Target, Cupredoxin domain-containing protein: MSSTPHPRRTASLVSAAAAALLLATACTSGNGSSTATSTATAPSPASSATTAGAPQITMKNFAFSPTTLTVKAGQKVTVANDDSTAHTVTAAQGKTFDTGNVAPGKTGTFTAPAKSGSYPFVCTYHANMKGTLIVR

Starting minibinder: QMMEMMIRMMERTLPPSRLPGLRRLIRMYRRAARRIRAGEGSEEDYEDAYDNQRSIFSFYYYYLYYQ

A model of the two together, with the target as the first chain:
């Protein structure tokens, strides 16, 4: 009941330098929004369900899901950041689309290119985060 | 002040190919921090400053971990 498996992912790396500094200022349980309420409520209950079938990319654990997404030309794509750090969905070439910075727990959008084709995308912050947008 | 020293250390440690991403995050952090210091900070500005600071350290430690 009280036991959680292993919170040891990268805690030692992150906590070493920054944690003490940020925790002192964050009296807010600011990431409490990730544990508690309104942010989780807004995207998860009805609105998430109403976008079933609408194209969406989720960013979590420094990865895009799905890693390949097929959309129609000009289609609006929703991008949800389910990590505690900022990410982007940015066309790898040509600047054909870019969400810009998507803050933790927030959503962004971009419009698929008008020309059909394969469009690799990346997070500009995390080099190994890669995906592909297929525009038909 | 302390954040600025850490930013300078990160800039010296990261390869040039990673600096544009770091600098985007730094700009966003500094924008929010300036509004806060001027007494014009909204709740959103405080959240942005915190989120961007966390994202800067995450960016740095992601590089160290994954190379």
């Amino acid at each position: 009941m009280s036991s959680t498996p292993h919170p040891r992912r990268t805690a030692s790396l992150v906590s070493a330098a920054a944690a003490a500094l940020l925790l002192a200022t964050a009296c807010t349980s600011g990431n409490g929004s990730s544990t508690a309420t309104s942010t989780a409520t807004a995207p998860s209950p009805a609105s998430s369900a109403t976008t079933a079938g609408a194209p969406q990319i989720t960013m979590k654990n420094f990865a895009f899901s799905p890693t390949t997404l097929t959309v129609k030309a000009g289609q609006k794509v929703t991008v949800a950041n389910d990590d505690s750090t900022a990410h982007t969905v940015t066309a790898a070439q040509g600047k054909t689309f870019d969400t810009g910075n998507v803050a933790p727990g927030k959503t962004g959008t971009f419009t698929a290119p008008a020309k059909s084709g394969s469009y690799p995308f990346v997070c500009t912050y995390h080099a190994n985060m890669k995906g592909t947008l297929i525009v038909r | 002040q302390m954040m600025e020293m850490m930013i300078r250390m990160m800039e010296r440690t990261l390869p040039p190919s990673r600096l544009p991403g770091l600098r985007r995050l730094i700009r966003m952090y500094r924008r929010a921090a300036r509004r806060i210091r001027a007494g014009e900070g909204s709740e959103e500005d405080y959240e942005d400053a915190y989120d961007n600071q966390r994202s800067i350290f995450s960016f740095y430690y992601y590089y160290l971990y994954y190379q």

Nothing here was measured; both the structures and the effects on binding were computed predictions.

## Step 1: S55→W

S55→W, in helix 3 of the binder, weakened the modelled interaction. S55 had hydrogen-bonded to target T85 and the backbone of A86, and the variant could not be placed reliably on the target. Tryptophan cannot reproduce the bonds of a small hydroxyl, and in these surroundings it apparently offered too little in exchange. The starting design remained the template, the best design so far and the basis for the next step.

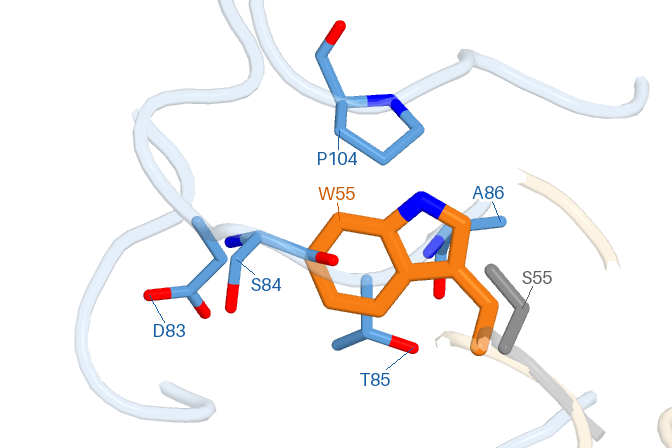
S55→W laid onto the template's pose near target T85 and A86, with the old side chain gray, the new one orange and target residues blue. These views use one predicted model apiece and draw its polar contacts as dashes; the text goes by what most predictions agree on, which may be fewer bonds.

## Step 2: Q53→F/R54→Q/F57→V/F59→M

The helix 3 substitutions Q53→F/R54→Q/F57→V/F59→M were together predicted to be deleterious and were dropped. Binder Q53 and F57 had made no stable contact, while R54 had hydrogen-bonded to target S84 and F59 had rested against target Y125. No clear binding mode emerged for the variant. The shorter glutamine may have fallen short of S84, but the four effects could not be separated.

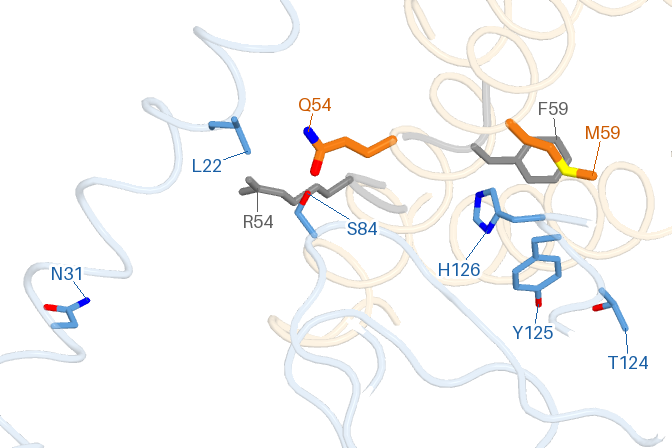
R54→Q and F59→M, with target S84, T124, Y125 and H126.

## Step 3: Q53→G/Y61→N/Y62→D

With Q53→G/Y61→N/Y62→D, again in helix 3, the modelled interaction got weaker and the template stood. Only binder Y62 had been engaged, lying against target F62 and H126 and hydrogen-bonding to the backbone of N128. The variant's position was uncertain. Trading an aromatic ring for a short, charged aspartate probably removed useful packing, and glycine may have loosened the helix.

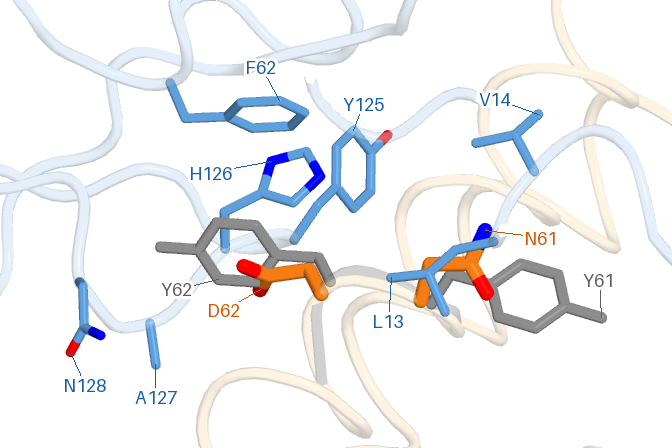
Y62→D and Y61→N overlaid on the template's pose, with target F62, H126 and N128.

## Step 4: F59→M

On its own, F59→M made the modelled interaction much stronger, and the variant became the template. This helix 3 position lay against target Y125 both before and after, but the binder shifted on the target. Flexible methionine may have fitted beside the tyrosine more easily than a rigid phenyl ring, although the unchanged partner did not explain so large a gain. The same substitution had been part of step 2, which suggested that its companions there had masked its benefit.

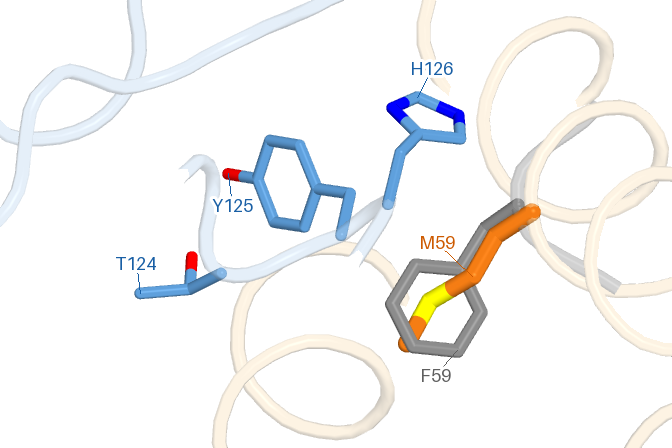
F59→M beside target T124, Y125 and H126, with the old binder laid onto the new pose.

## Step 5: S55→W

Repeated on the M59 template, S55→W was predicted to be strongly deleterious and was not kept. Binder S55 still had its hydrogen bond to the backbone of target A86, whereas the tryptophan variant found no dependable placement. Methionine one helical turn away was evidently not enough to accommodate the large ring.

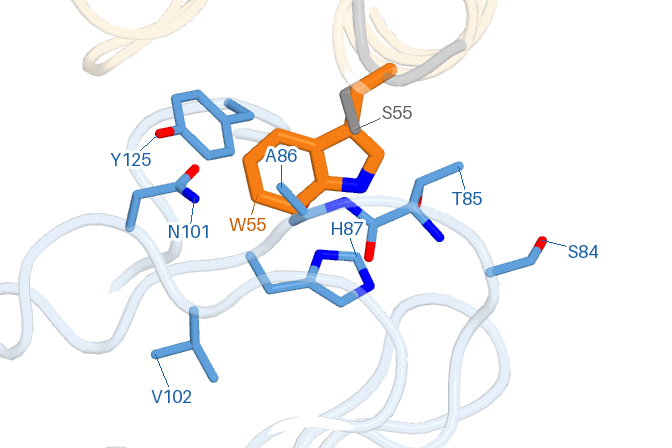
S55→W superimposed on the template's pose, among target T85, A86, H87 and N101.

## Step 6: R24→E/E47→Y/R54→G/Y62→H

R24→E/E47→Y/R54→G/Y62→H weakened the modelled interaction greatly, leaving the template unchanged. In helix 2, binder R24 had formed a salt bridge with target D98 and leaned on G100 and Y125. In helix 3, R54 had bonded to target S84, Y62 had covered target F62, H126 and N128, and E47 had lacked a regular partner. The variant's binding mode was unresolved. Glutamate at 24 would be expected to repel D98, but other contacts were disturbed at the same time.

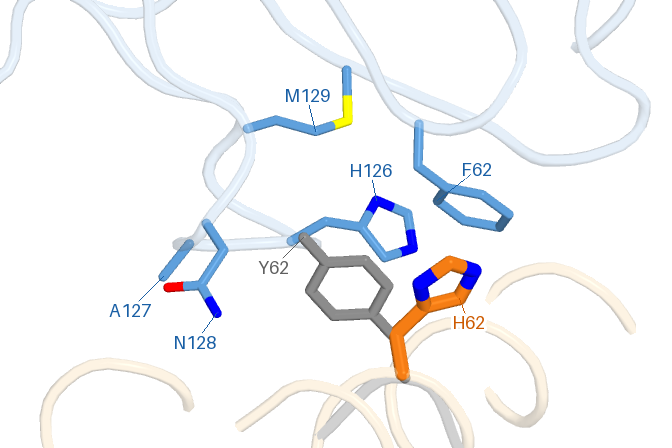
Y62→H on the template's pose, with target F62, H126 and N128.

## Step 7: R54→F/S55→W/Y65→R

A much weaker modelled interaction followed R54→F/S55→W/Y65→R in helix 3, and the set was discarded. Binder R54 and S55 had hydrogen-bonded to the target loop at S84 and A86, while Y65 had made no lasting contact. The variant could not be positioned with any certainty. The new aromatic side chains presumably gave up those polar bonds without finding compensating packing on this template.

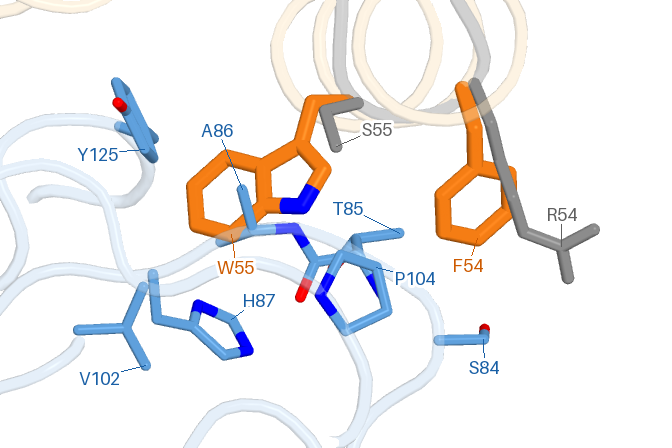
R54→F and S55→W laid onto the template's pose, near target S84, T85, A86 and P104.

## Step 8: G21→V/S55→N/Y66→L

G21→V/S55→N/Y66→L was predicted to be deleterious and was not carried forward. In helix 2, V21 only grazed target T124 and Y125, as glycine had. In helix 3, N55 lost serine's bond to target A86 and merely brushed the nearby loops, and position 66 switched from target N128 to F62.

The binder moved, and its R18 gained a hydrogen bond to the backbone of target Y125. However, binder R24, M28 and D51 lost their packing against target Y125, N101 and P104, respectively. These scattered losses probably outweighed the new bond.

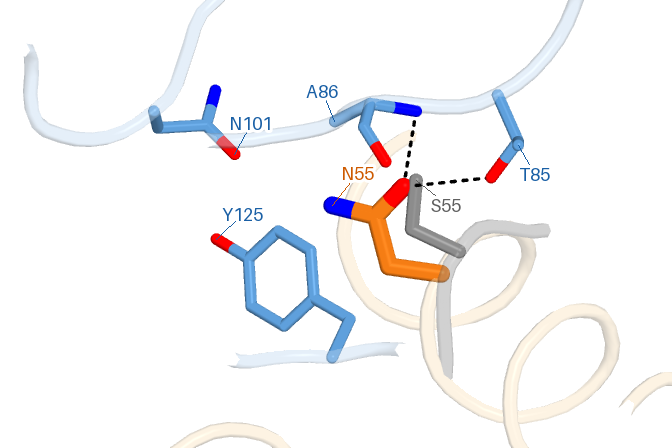
S55→N, with target T85, A86, N101 and Y125.

## Step 9: R24→E/L25→F/S55→P/S58→P

The modelled interaction got far weaker with R24→E/L25→F/S55→P/S58→P, so the template was retained. Binder R24 had paired with target D98, L25 had sat against target Y125, and S55 and S58 had hydrogen-bonded to target A86 and H126, respectively. No trustworthy arrangement was found afterwards. Proline lacks both a hydroxyl and a backbone amide hydrogen, so two of them probably distorted helix 3, in addition to any cost of the charge reversal in helix 2.

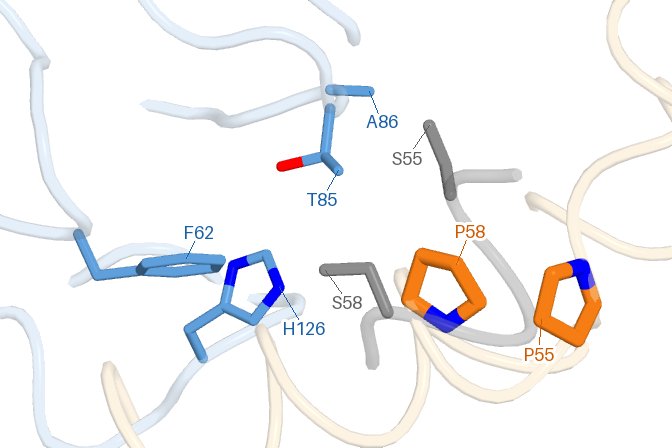
S58→P and S55→P overlaid on the template's pose, with target F62, T85, A86 and H126.

## Step 10: R18→F/L25→M/M59→F

R18→F/L25→M/M59→F was predicted to be highly deleterious and was dropped. Binder R18 had only skimmed target A127, but L25 and M59 had met target Y125 from helices 2 and 3. The variant had no well-defined position. Undoing the substitution from step 4 was a likely cause, though the two helix 2 changes may have contributed.

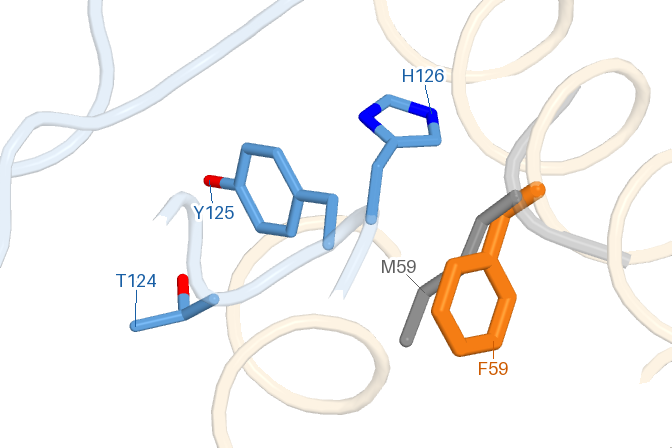
M59→F on the template's pose, beside target T124, Y125 and H126.

## Step 11: R18→W/E47→D/Y62→V

R18→W/E47→D/Y62→V sharply weakened the modelled interaction, and the template stayed. Binder R18 and E47 had contributed little direct contact, whereas Y62 had spanned target F62, H126 and N128. Where the variant would sit was unclear. Valine is short and branched, and probably could not cover the surface that the tyrosine ring had.

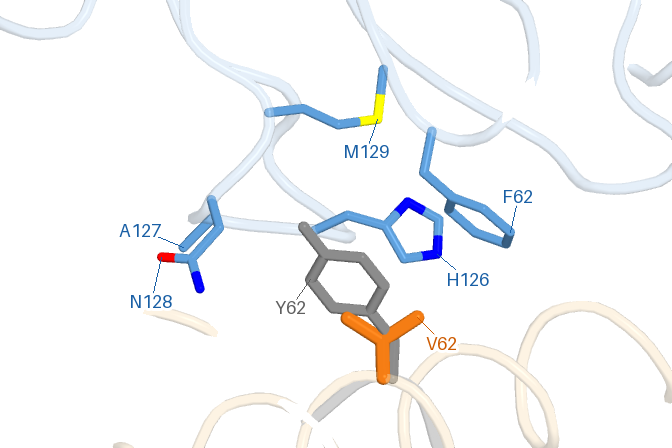
Y62→V superimposed on the template's pose, near target F62, H126 and N128.

## Step 12: R18→L/A32→P/Y65→R

R18→L/A32→P/Y65→R was predicted to be beneficial, and all three substitutions entered the template. In helix 2, L18 lightly touched target T124, Y125 and A127, where arginine had just reached A127. Binder positions 32 and 65 had no consistent target partner before or after.

The binder's placement changed. Leucine may have suited this uncharged loop better, or proline may have reshaped helix 2, but such light contacts did not explain the gain or identify its source.

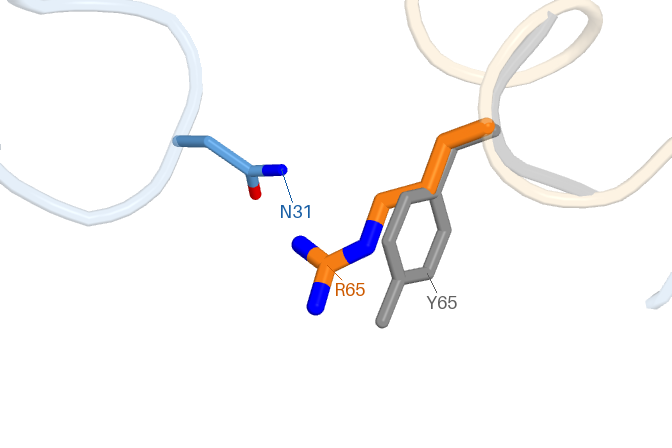
Y65→R and target N31, with the old binder laid onto the new pose.

## Step 13: R24→H

The single helix 2 substitution R24→H made the modelled interaction much weaker and was rejected. Binder R24 had formed the salt bridge to target D98 and lain against Y125; with histidine, the complex was no longer reliably defined. Histidine is shorter and mostly uncharged at neutral pH, so this was the clearest sign that the position needed arginine's reach and positive charge.

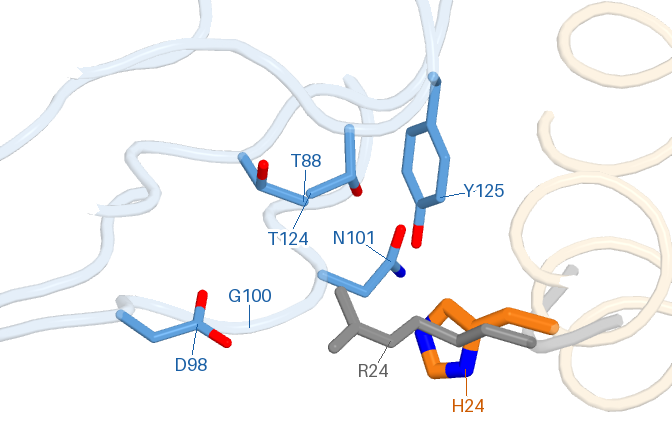
R24→H, with target D98, G100, N101 and Y125.

## Step 14: R24→Q/L25→I/Y46→R

The prediction for R24→Q/L25→I/Y46→R was strongly deleterious, and the template was unchanged. Binder R24 and L25 had both contacted target Y125, with R24 also bridging to target D98, while Y46 in helix 3 had no stable contact. The variant lacked a convincing binding mode. Neutral glutamine cannot form a salt bridge, and isoleucine, which branches nearer the backbone, may have fitted Y125 less well.

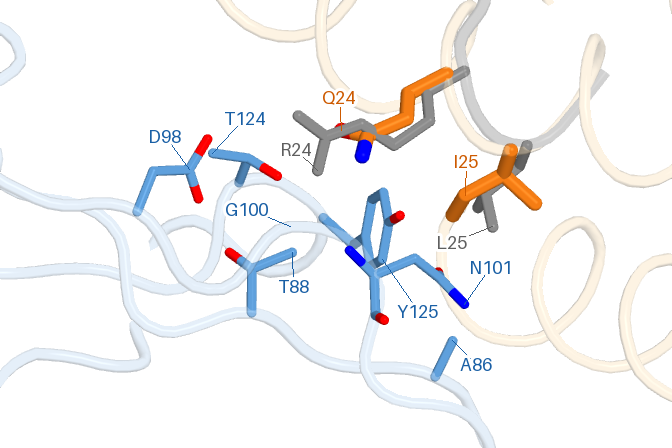
R24→Q and L25→I laid onto the template's pose, with target D98, N101 and Y125.

## Step 15: L25→V/E44→W/Y50→D

L25→V/E44→W/Y50→D left the modelled interaction far weaker and was set aside. On this template only binder L25 had made a persistent contact, with target Y125, and the variant could not be located dependably. Valine may have been too short to reach the ring, although indirect effects of the two helix 3 substitutions could not be excluded.

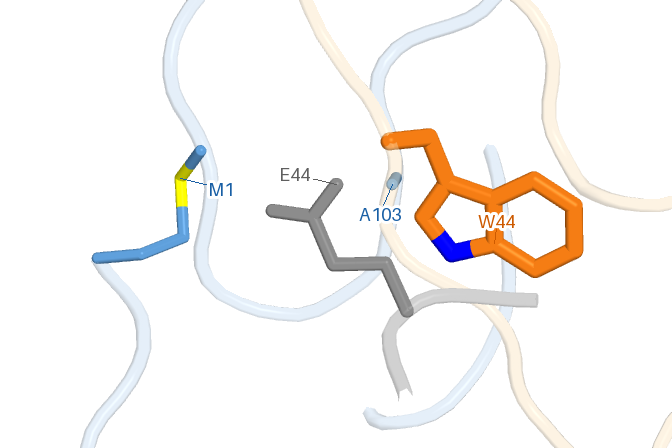
E44→W overlaid on the template's pose, with target M1 and A103.

## Step 16: E43→Q/Y46→F/Q53→F

In helix 3, E43→Q/Y46→F/Q53→F was predicted to be deleterious and was not adopted. None of the original side chains had held a regular target contact. Afterwards the binder shifted and its F53 lay against target L22, while Q43 and F46 remained unengaged. The contacts did not explain the decline, but they showed that an added hydrophobic contact need not improve a design.

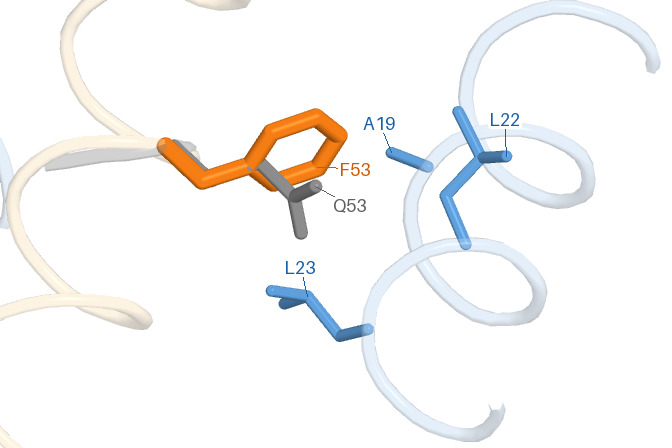
Q53→F near target A19, L22 and L23, with the old binder laid onto the new pose.

## Step 17: G21→V/S58→N/R65→K

With G21→V/S58→N/R65→K the modelled interaction became much weaker, and the template held. Binder S58 had sat against target T85 and hydrogen-bonded to it, G21 had grazed target T124 and Y125, and R65 had no fixed partner. The variant's placement was doubtful. Asparagine may have had unsuitable geometry for the T85 bond, or valine may have crowded the Y125 loop; neither was tested alone.

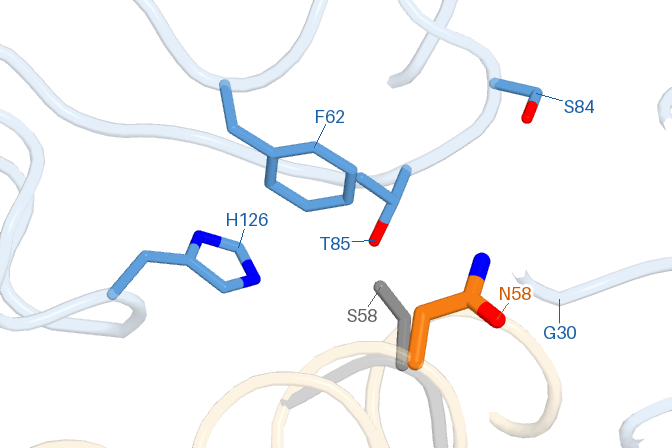
S58→N on the template's pose, with target F62, S84, T85 and H126.

## Step 18: I26→A/R54→F/S55→W/S58→E

I26→A/R54→F/S55→W/S58→E strengthened the modelled interaction, and this variant became the template. Binder W55 traded serine's hydrogen bonds for broad packing across target T85, A86, A103 and P104, small side chains well suited to a flat ring. E58 stayed against target T85 without the former hydrogen bond, F54 lost arginine's contact with target S84, and position 26 in helix 2 remained unengaged. As the binder moved, its L18 settled against target A127 and its Y62 left target N128.

S55→W had featured in the predicted losses of steps 1, 5 and 7, the last already including F54 and R65. The difference therefore seemed to lie in A26, E58 or the inherited L18 and P32, which may have allowed a placement with room for the ring.

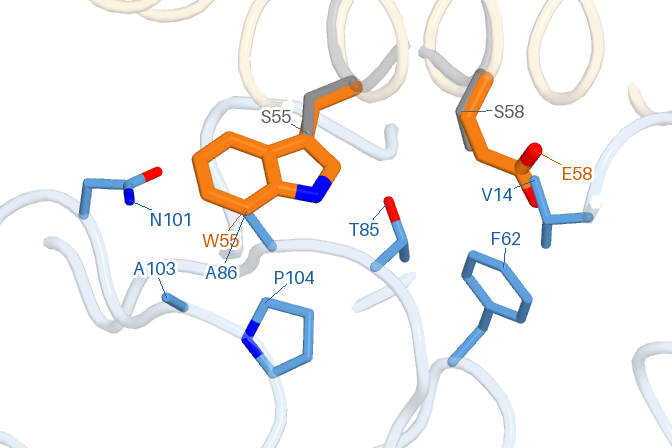
S55→W and S58→E among target T85, A86, A103 and P104, with the old binder laid onto the new pose.

## Step 19: L25→V/E43→K/E47→D

L25→V/E43→K/E47→D was predicted to be severely deleterious and was discarded. Binder L25 had rested against target Y125 and E47 against target H6, while E43 had no lasting contact. The variant yielded no reliable complex. Both contacting side chains were shortened, and the recurrence of L25→V from step 15 pointed to leucine's reach as a factor, without isolating it.

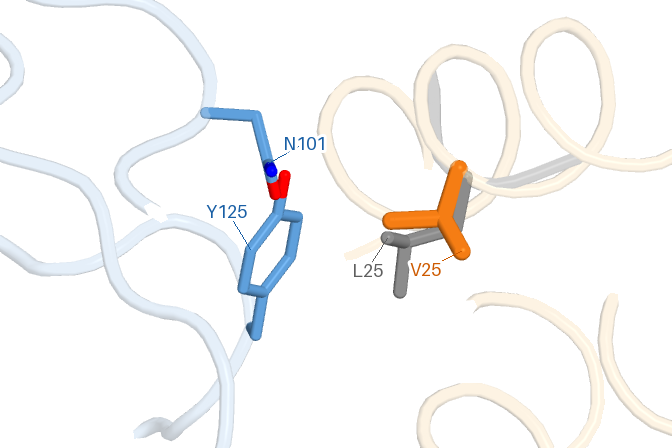
L25→V superimposed on the template's pose, beside target N101 and Y125.

## The resulting design

The best design overall came from step 18. It carried R18→L/I26→A/A32→P/R54→F/S55→W/S58→E/F59→M/Y65→R, and its modelled interaction was much stronger than that of the starting design, with a confidently predicted interface.

Final sequence: QMMEMMIRMMERTLPPSLLPGLRRLARMYRRPARRIRAGEGSEEDYEDAYDNQFWIFEMYYYYLRYQ

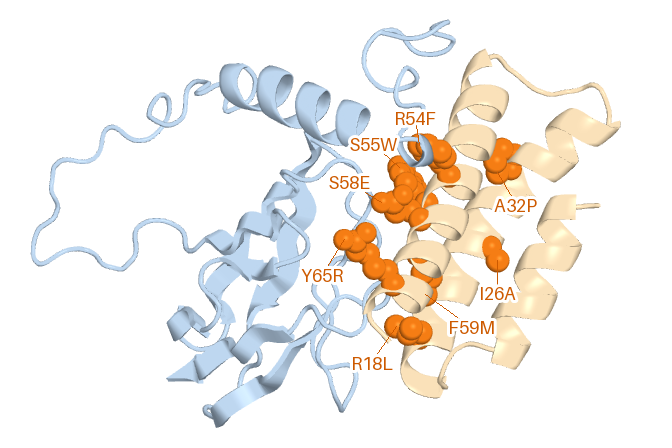
The whole final complex, with the target pale blue, the binder pale orange and side chains that differ from the start as orange spheres.

## What the predictions favored

The predictions favored a binder that laid helices 2 and 3 across the target's loops, combining a salt bridge with mostly hydrophobic packing. The best-supported choices, each tested by a single substitution, were arginine at binder position 24, facing target D98, and methionine rather than phenylalanine at 59, against target Y125. Combined substitutions also pointed to leucine at 25, beside the same tyrosine, and a large aromatic tyrosine at 62, over target F62 and H126.

Binder position 55 depended on context: a hydrogen-bonding serine was preferred on the earlier templates, and tryptophan spanning target T85, A86, A103 and P104 only in the final combination. Binder L18, M28, E47 and E58 completed the interface against target A127, N101, H6 and T85, respectively, though their individual worth was untested.

The predictions disfavored removing or reversing the charge at 24 and restoring phenylalanine at 59, along with sets that shortened 25 or 62, put valine at 21, or placed prolines on the contacting face of helix 3.